Biochemist: The target is the ribonuclease P protein component from Nitrosomonadales: MTGYGFPGRYKLKKTDEFSSVFSFRRRIFGNRLAMYYKPNSLGHPRLGIVVSKKTVRRAVARNYMRRVLREWFRLNREKLGGLDVVVRAQKAFVRAEFHQVQEELLQFLNRLQQEFARAQEKQALEKTDGARADLAD

The starting binder is: NEEEDEKLSEEEIEEMAKELFKLFMEYFEKKYGKKHGKDFNEEFGFKIDDDDDLHDFLDLLDKAENKKDFKKVYDFIEKLFKELQ

The two are predicted to dock like this:
Amino acid sequence: MTGYGFPGRYKLKKTDEFSSVFSFRRRIFGNRLAMYYKPNSLGHPRLGIVVSKKTVRRAVARNYMRRVLREWFRLNREKLGGLDVVVRAQKAFVRAEFHQVQEELLQFLNRLQQEFARAQEKQALEKTDGARADLAD
Amino acid sequence: NEEEDEKLSEEEIEEMAKELFKLFMEYFEKKYGKKHGKDFNEEFGFKIDDDDDLHDFLDLLDKAENKKDFKKVYDFIEKLFKELQ
């Protein structure tokens, strides 16, 4: 059962998991959100969320924002493949801004899918070149 | 060193970012390890993901493109270590 909540296997929880994604330096910046990502070997995506207290001072507001991002992840999980993703909130957003946030996340998703497709094509071409070199013995 | 203004390749930037992240995580371990007293690694997502030092660090690191920029990130981390003493 995949569950409707946010099952633990889909969460980035550990310090080294967050650090690994951030230090990989693959990032997409939007107006309200930044998205950091790194390929994993799990066969499914994972999500981490970071929301600064000094940017969003009320805990209720931070929890709303996390809920919106978790729901987005749940609905789009199949499109994220084997990526670890951290979403960082750079500005607060409220219910009235829900559609704008969803548009920003859609652009992130489109960008990720293009980057992933490009990386797969490059890897396949490199394997072909390597196989050709072996035959040239 | 006069190499502080020299432009870096993308690979050099990634390596410097990884090294600075390791250093920052040493700071985090000192900051939170005593307070929690247990497995620091298991608590990032619940207790430290909203930490202001993390977000300040990310703001600096995300802008870093040359050795001078990365020196600023290093100096920020060094200041944080001093504040723990």
């Amino acid at each position: 059962m995949t569950g409707y909540g946010f099952p633990g296997r889909y969460k980035l929880k550990k310090t080294d998991e967050f650090s690994s994604v951030f230090s990989f330096r693959r990032r997409i910046f939007g107006n309200r959100l930044a998205m950091y990502y790194k390929p994993n070997s799990l066969g499914h995506p994972r999500l981490g969320i970071v929301v600064s207290k000094k940017t969003v001072r009320r805990a209720v507001a931070r929890n709303y924002m996390r809920r919106v991002l978790r729901e987005w992840f749940r609905l789009n999980r199949e499109k994220l493949g084997g990526l670890d993703v951290v979403v960082r909130a750079q500005k607060a957003f409220v219910r009235a801004e829900f559609h704008q946030v969803q548009e920003e996340l859609l652009q992130f998703l489109n960008r990720l899918q293009q980057e992933f497709a490009r990386a797969q094509e490059k890897q396949a071409l490199e394997k072909t070149d390597g196989a050709r070199a072996d035959l040239a013995d | 060193n006069e190499e502080e203004d020299e432009k870096l390749s993308e690979e050099e930037i990634e390596e410097m970012a990884k090294e600075l992240f390791k250093l920052f995580m040493e700071y985090f371990e000192k900051k939170y390890g005593k307070k929690h007293g247990k497995d620091f690694n298991e608590e990032f997502g619940f207790k430290i993901d909203d930490d202001d030092d993390l977000h300040d660090f990310l703001d600096l690191l995300d802008k870093a493109e040359n050795k001078k920029d990365f020196k600023k990130v290093y100096d920020f981390i060094e200041k944080l270590f001093k504040e723990l003493q």

Structural biologist: Every structure and change in binding here is predicted, not measured.

Biochemist: Binder E14 pairs with target R26, A17 touches R25, and F40 and F44 rest on T15. After E14L, A17R, F40L and F44Y, how well does it bind?

Structural biologist: Probably less well. L14 and L40 find packing partners, but the R26 salt bridge goes and Y44 has no stable contact. R17 sits near target R25 and R27, where like charges may repel.

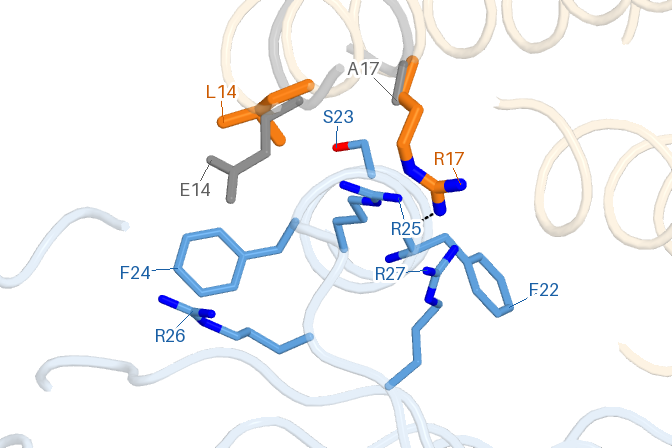
A17R and E14L near target F24, R25 and R26, with old side chains gray, new ones orange and target residues blue. These views use one predicted model apiece and draw its polar contacts as dashes; the text follows the consensus of the predictions, so the two can differ.

Biochemist: Binder F21 lies against target S19, F22 and S23, N41 hydrogen-bonds to T15 and D16, and H55 to S52 and R88. Might F21Y, N41E and H55R bind more poorly?

Structural biologist: Yes, much poorer binding is expected. No reliable bound arrangement emerges, so contacts cannot explain it.

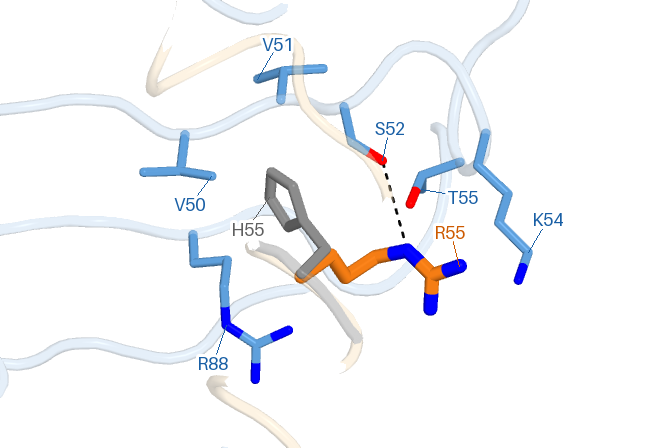
H55R with target V50, S52 and R88.

Biochemist: Binder G45 makes a backbone hydrogen bond with target K13. Would G45D, with F21Y, F40L and F44W at the aromatic contacts, leave binding unaffected?

Structural biologist: No, predicted binding drops. Y21 bonds to target F22's backbone, but the K13 bond disappears, L40 leaves T15 and W44 misses F18. That looser patch may be responsible.

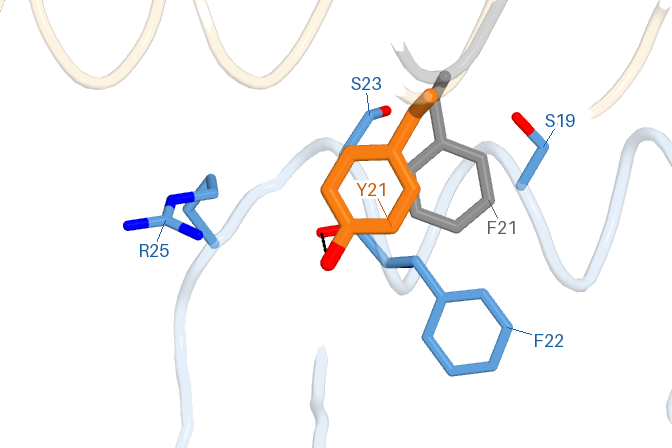
F21Y with target S19, F22 and S23.

Biochemist: Binder E42 pairs with target K14, and L61's backbone bonds to R25. How do F21H, E42R and L61E compare with the incumbent, still the starting design?

Structural biologist: Predicted binding is far weaker. The binder's placement is too uncertain to show why.

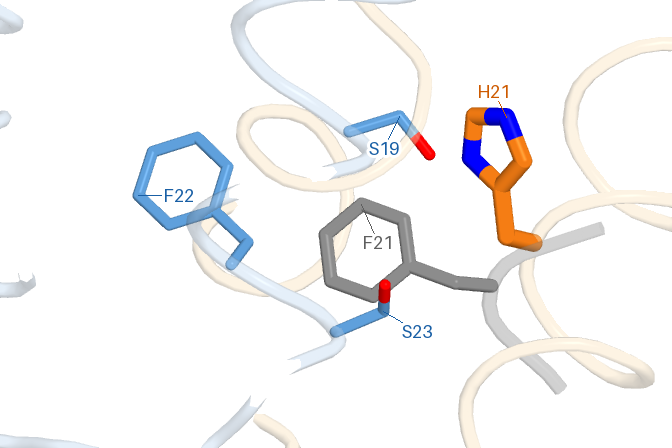
F21H laid onto the earlier design's pose, beside target S19, F22 and S23.

Biochemist: Binder L54 has no stable contact, while H55 sits against target S52 and R88. Do E14Q, F21L, L54F and H55D make a stronger binder?

Structural biologist: Yes, it is predicted stronger, and becomes the incumbent with all four replacements. Q14 bonds to target F24's backbone, L21 keeps phenylalanine's partners, F54 reaches F22, and D55 forms a salt bridge with R88. Added nonpolar packing and charge pairing plausibly help, though no replacement is isolated.

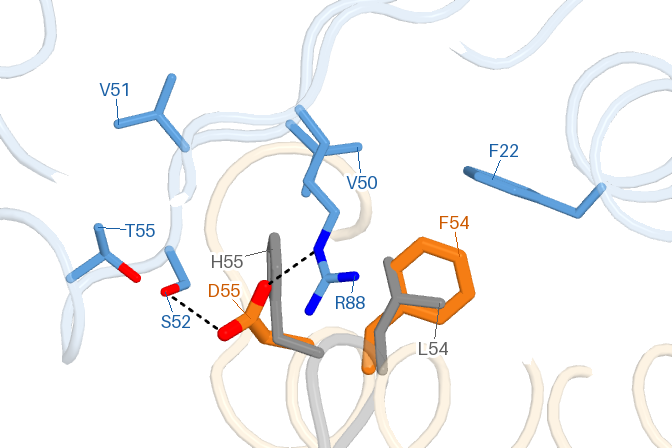
H55D and L54F with target F22, S52 and R88.

Biochemist: Binder F44 touches target T15, D50 holds K53, and L58 lies against F22 and R88. Up, down or flat for F44L, D50E and L58Q?

Structural biologist: Flat, by prediction, so the incumbent stays. All three keep their partners. The longer E50 adds salt bridges to target R62 and R66 without net benefit, perhaps because exposed ion pairs compete with water.

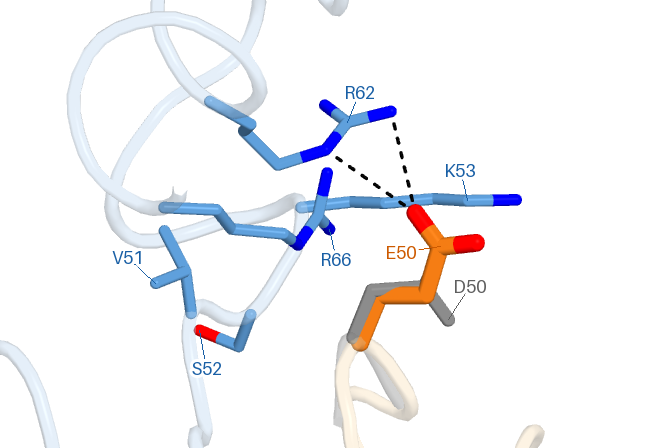
D50E with target K53, R62 and R66.

Biochemist: Binder I13 touches target R25, A17 touches S23 and R25, and G45 grazes K13. After I13Q, A17S and G45Y, how well does it bind?

Structural biologist: Probably better, and all three carry forward into the new incumbent. Q13 hydrogen-bonds to target R25, S17 stays against S23, and Y45 only brushes K13. An amide may suit arginine's polar tip better than isoleucine does.

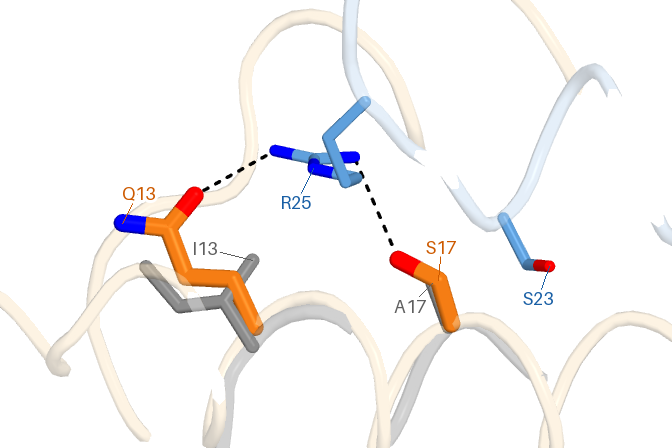
A17S and I13Q with target S23 and R25.

Biochemist: Binder Q14 bonds to target F24, A64's backbone bonds to R25, and F44 now lacks a stable partner. Might Q14T, F44R and A64R bind more poorly?

Structural biologist: Yes, far poorer binding is expected. The binder shifts, losing the F24 bond and both backbone bonds to R25. Threonine may be too short, and extra arginines may be unwelcome on this basic surface.

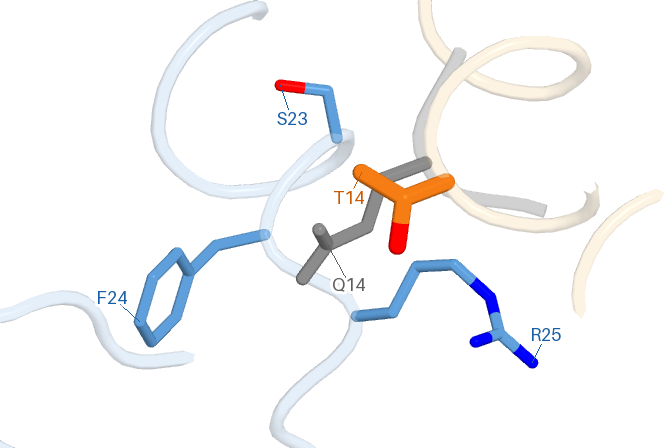
Q14T with target S23, F24 and R25.

Biochemist: Binder D52 bonds to the backbone of target K53 and K54, and F70 grazes R25. Would Q14V, F44T, D52Y and F70E leave binding unaffected?

Structural biologist: No, computed binding falls. V14 and Y52 still touch the target, but their predecessors' hydrogen bonds are gone, a likely cost. T44 and E70 make no lasting contact.

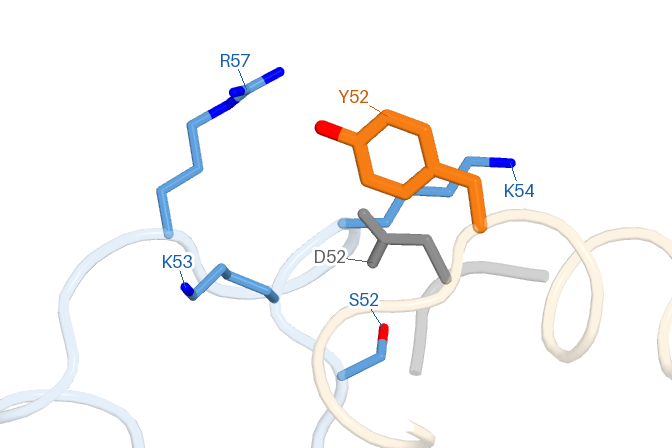
D52Y with target S52, K53 and K54.

Biochemist: Binder N41 grazes target T15, D50 holds K53, D55 pairs with K54 and R88, and D62 with R27 and R88. How do N41K, D50W, D55W and D62E compare with the incumbent?

Structural biologist: Modelled binding is much weaker. W50 loses the K53 backbone bond, W55 both salt bridges, and E62 the R27 bridge. Bulk apparently cannot replace well-placed acids.

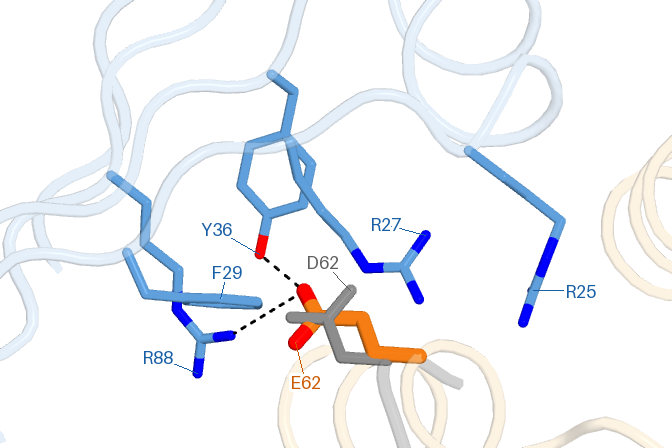
D62E with target R27, Y36 and R88.

Biochemist: Binder N41 skims target K13 to T15, D52 grips K53 and K54, and L61 bonds to R25. Do N41A, D52N and L61F make a stronger binder?

Structural biologist: No, it is predicted weaker. F61 reaches target F22, but neutral N52 keeps only the K54 backbone bond, and binder D62 loses its R27 bridge. Those polar losses may outweigh the packing.

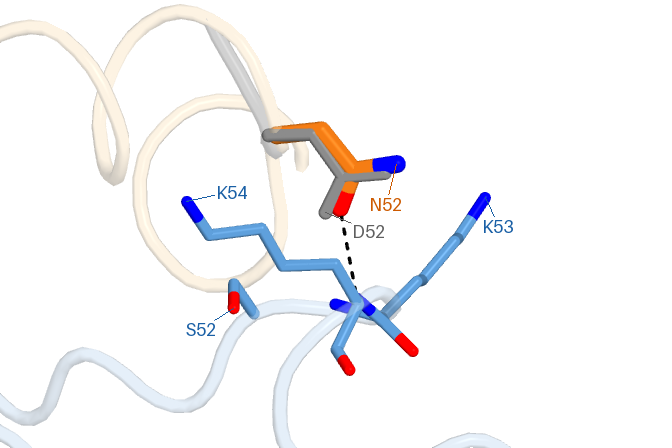
D52N with target S52, K53 and K54.

Biochemist: Binder Q14 holds target F24, L21 lies against F22, and D50 and D52 bond to K53. Up, down or flat for Q14S, L21I, D50L and D52R?

Structural biologist: Sharply down, by prediction. I21 keeps its partners, but S14 bonds to target S23 instead, and L50 and R52 lose their hydrogen bonds. Swapping two acids for leucine and arginine beside lysines probably hurts.

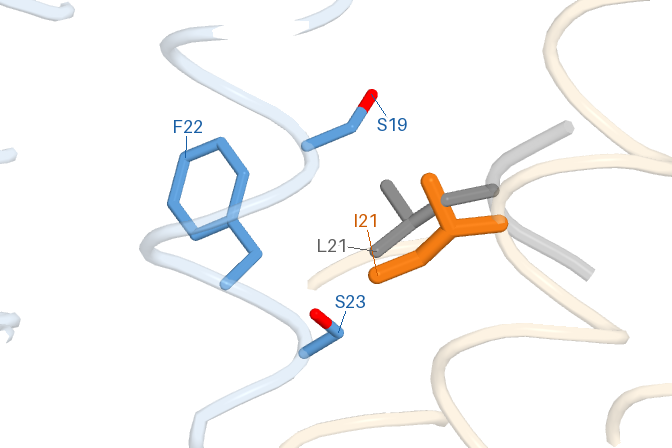
L21I with target S19, F22 and S23.

Biochemist: Binder L21 and L58 flank target F22, N41 grazes T15, and D52 grips the lysine loop. After L21I, N41F, D52E and L58T, how well does it bind?

Structural biologist: Probably far less well. F41 touches target T15, but T58 leaves F22, and E52 loses the backbone bonds despite keeping the charge. Length seems to matter at 52.

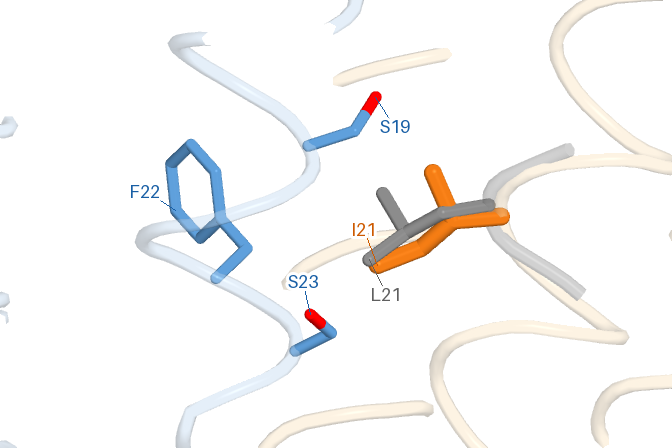
L21I beside target S19, F22 and S23.

Biochemist: Binder D55, L58 and D62 all contact target R88. Might D55L, L58A and D62N bind more poorly?

Structural biologist: Yes, much poorer binding is expected. All three lose target R88, and N62 also loses the R27 bridge and Y36 hydrogen bond. Neutral replacements presumably leave these arginines poorly compensated.

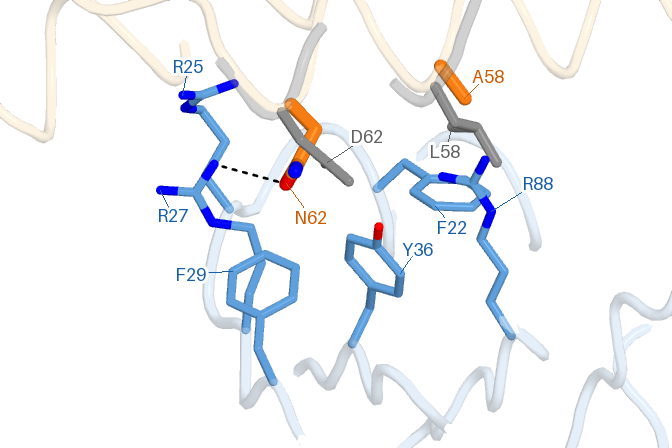
D62N and L58A with target F22, R27, Y36 and R88.

Biochemist: Binder F54 touches target F22, L61 and A64 bond to R25, and D62 bridges R27 and R88. Would F54A, L61V, D62E and A64F leave binding unaffected?

Structural biologist: No, predicted binding drops steeply. The R25 backbone bonds survive, but A54 cannot reach F22 and E62 again misses the R27 bridge. Either loss could contribute.

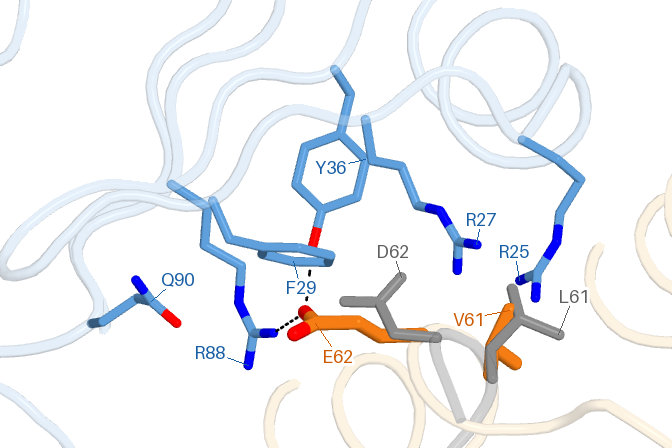
D62E and L61V with target R25, R27 and R88.

Biochemist: Binder Q13 bonds to target R25, L21 touches S19, F22 and S23, and Y45 brushes K13. How do Q13M, L21F and Y45I compare with the incumbent?

Structural biologist: Computed binding is weaker. M13 merely rests on target R25, F21 misses S23, and I45 skims T15. The lost hydrogen bond may matter.

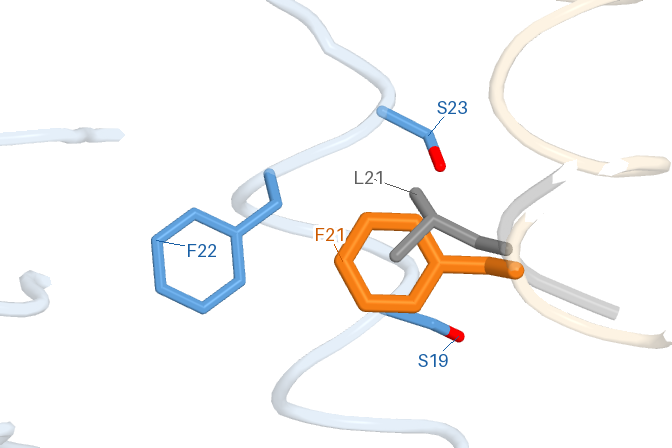
L21F with target S19, F22 and S23.

Biochemist: Binder F44 lacks a stable partner, D49 pairs with target R66, F54 touches F22, and L61 bonds to R25. Do F44E, D49E, F54Y and L61F make a stronger binder?

Structural biologist: No, it is predicted far weaker. Y54 and F61 both touch target F22, but R66 pairs with binder D50 instead of E49. As in the other L61F variant, the Q13 bond and D62's R27 bridge vanish, so the larger ring may disturb its neighbours.

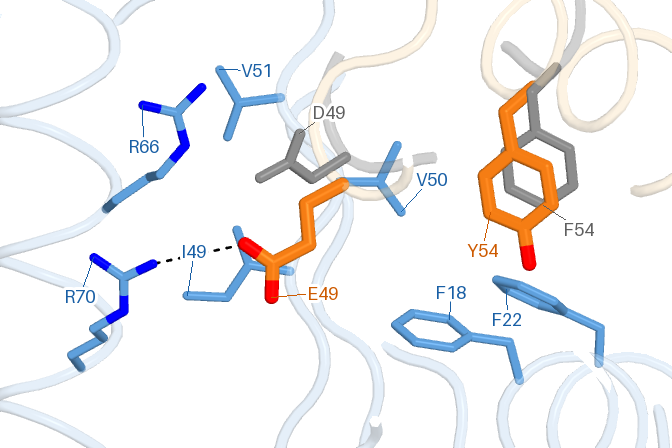
D49E and F54Y with target F22, V51 and R66.

Biochemist: Which design is best overall?

Structural biologist: The incumbent, carrying I13Q, E14Q, A17S, F21L, G45Y, L54F and H55D, is predicted to bind far better than the start, with a confidently modelled interface: NEEEDEKLSEEEQQEMSKELLKLFMEYFEKKYGKKHGKDFNEEFYFKIDDDDDFDDFLDLLDKAENKKDFKKVYDFIEKLFKELQ

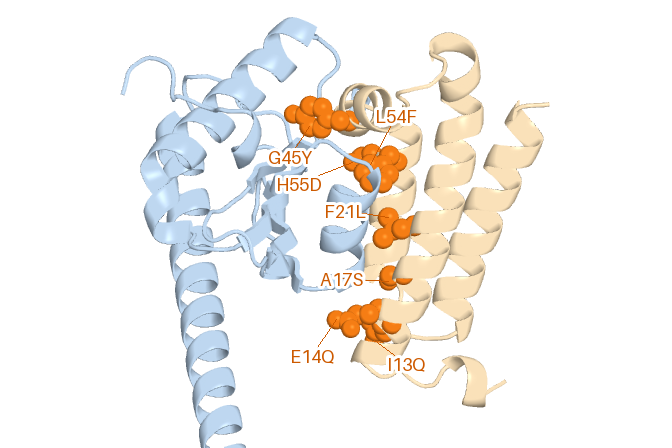
The final complex, target pale blue and binder pale orange, with changed side chains as orange spheres.

Biochemist: What does this target want from a binder?

Structural biologist: The predictions favor short acids facing its basic residues: binder D55, D59 and D62 around target R88, D62 also reaching R27, and D49, D50 and D52 along the stretch from V51 to K54. They favor binder L21, F54 and L58 around target F22, though glutamine at 58 is tolerated in one variant, and glutamines at 13 and 14 hydrogen-bonding to target R25 and F24.

They disfavor added positive charge, removing or lengthening the aspartates at 52 and 62, and shrinking the side chains around target F22. Because replacements always come in groups, each preference remains an inference.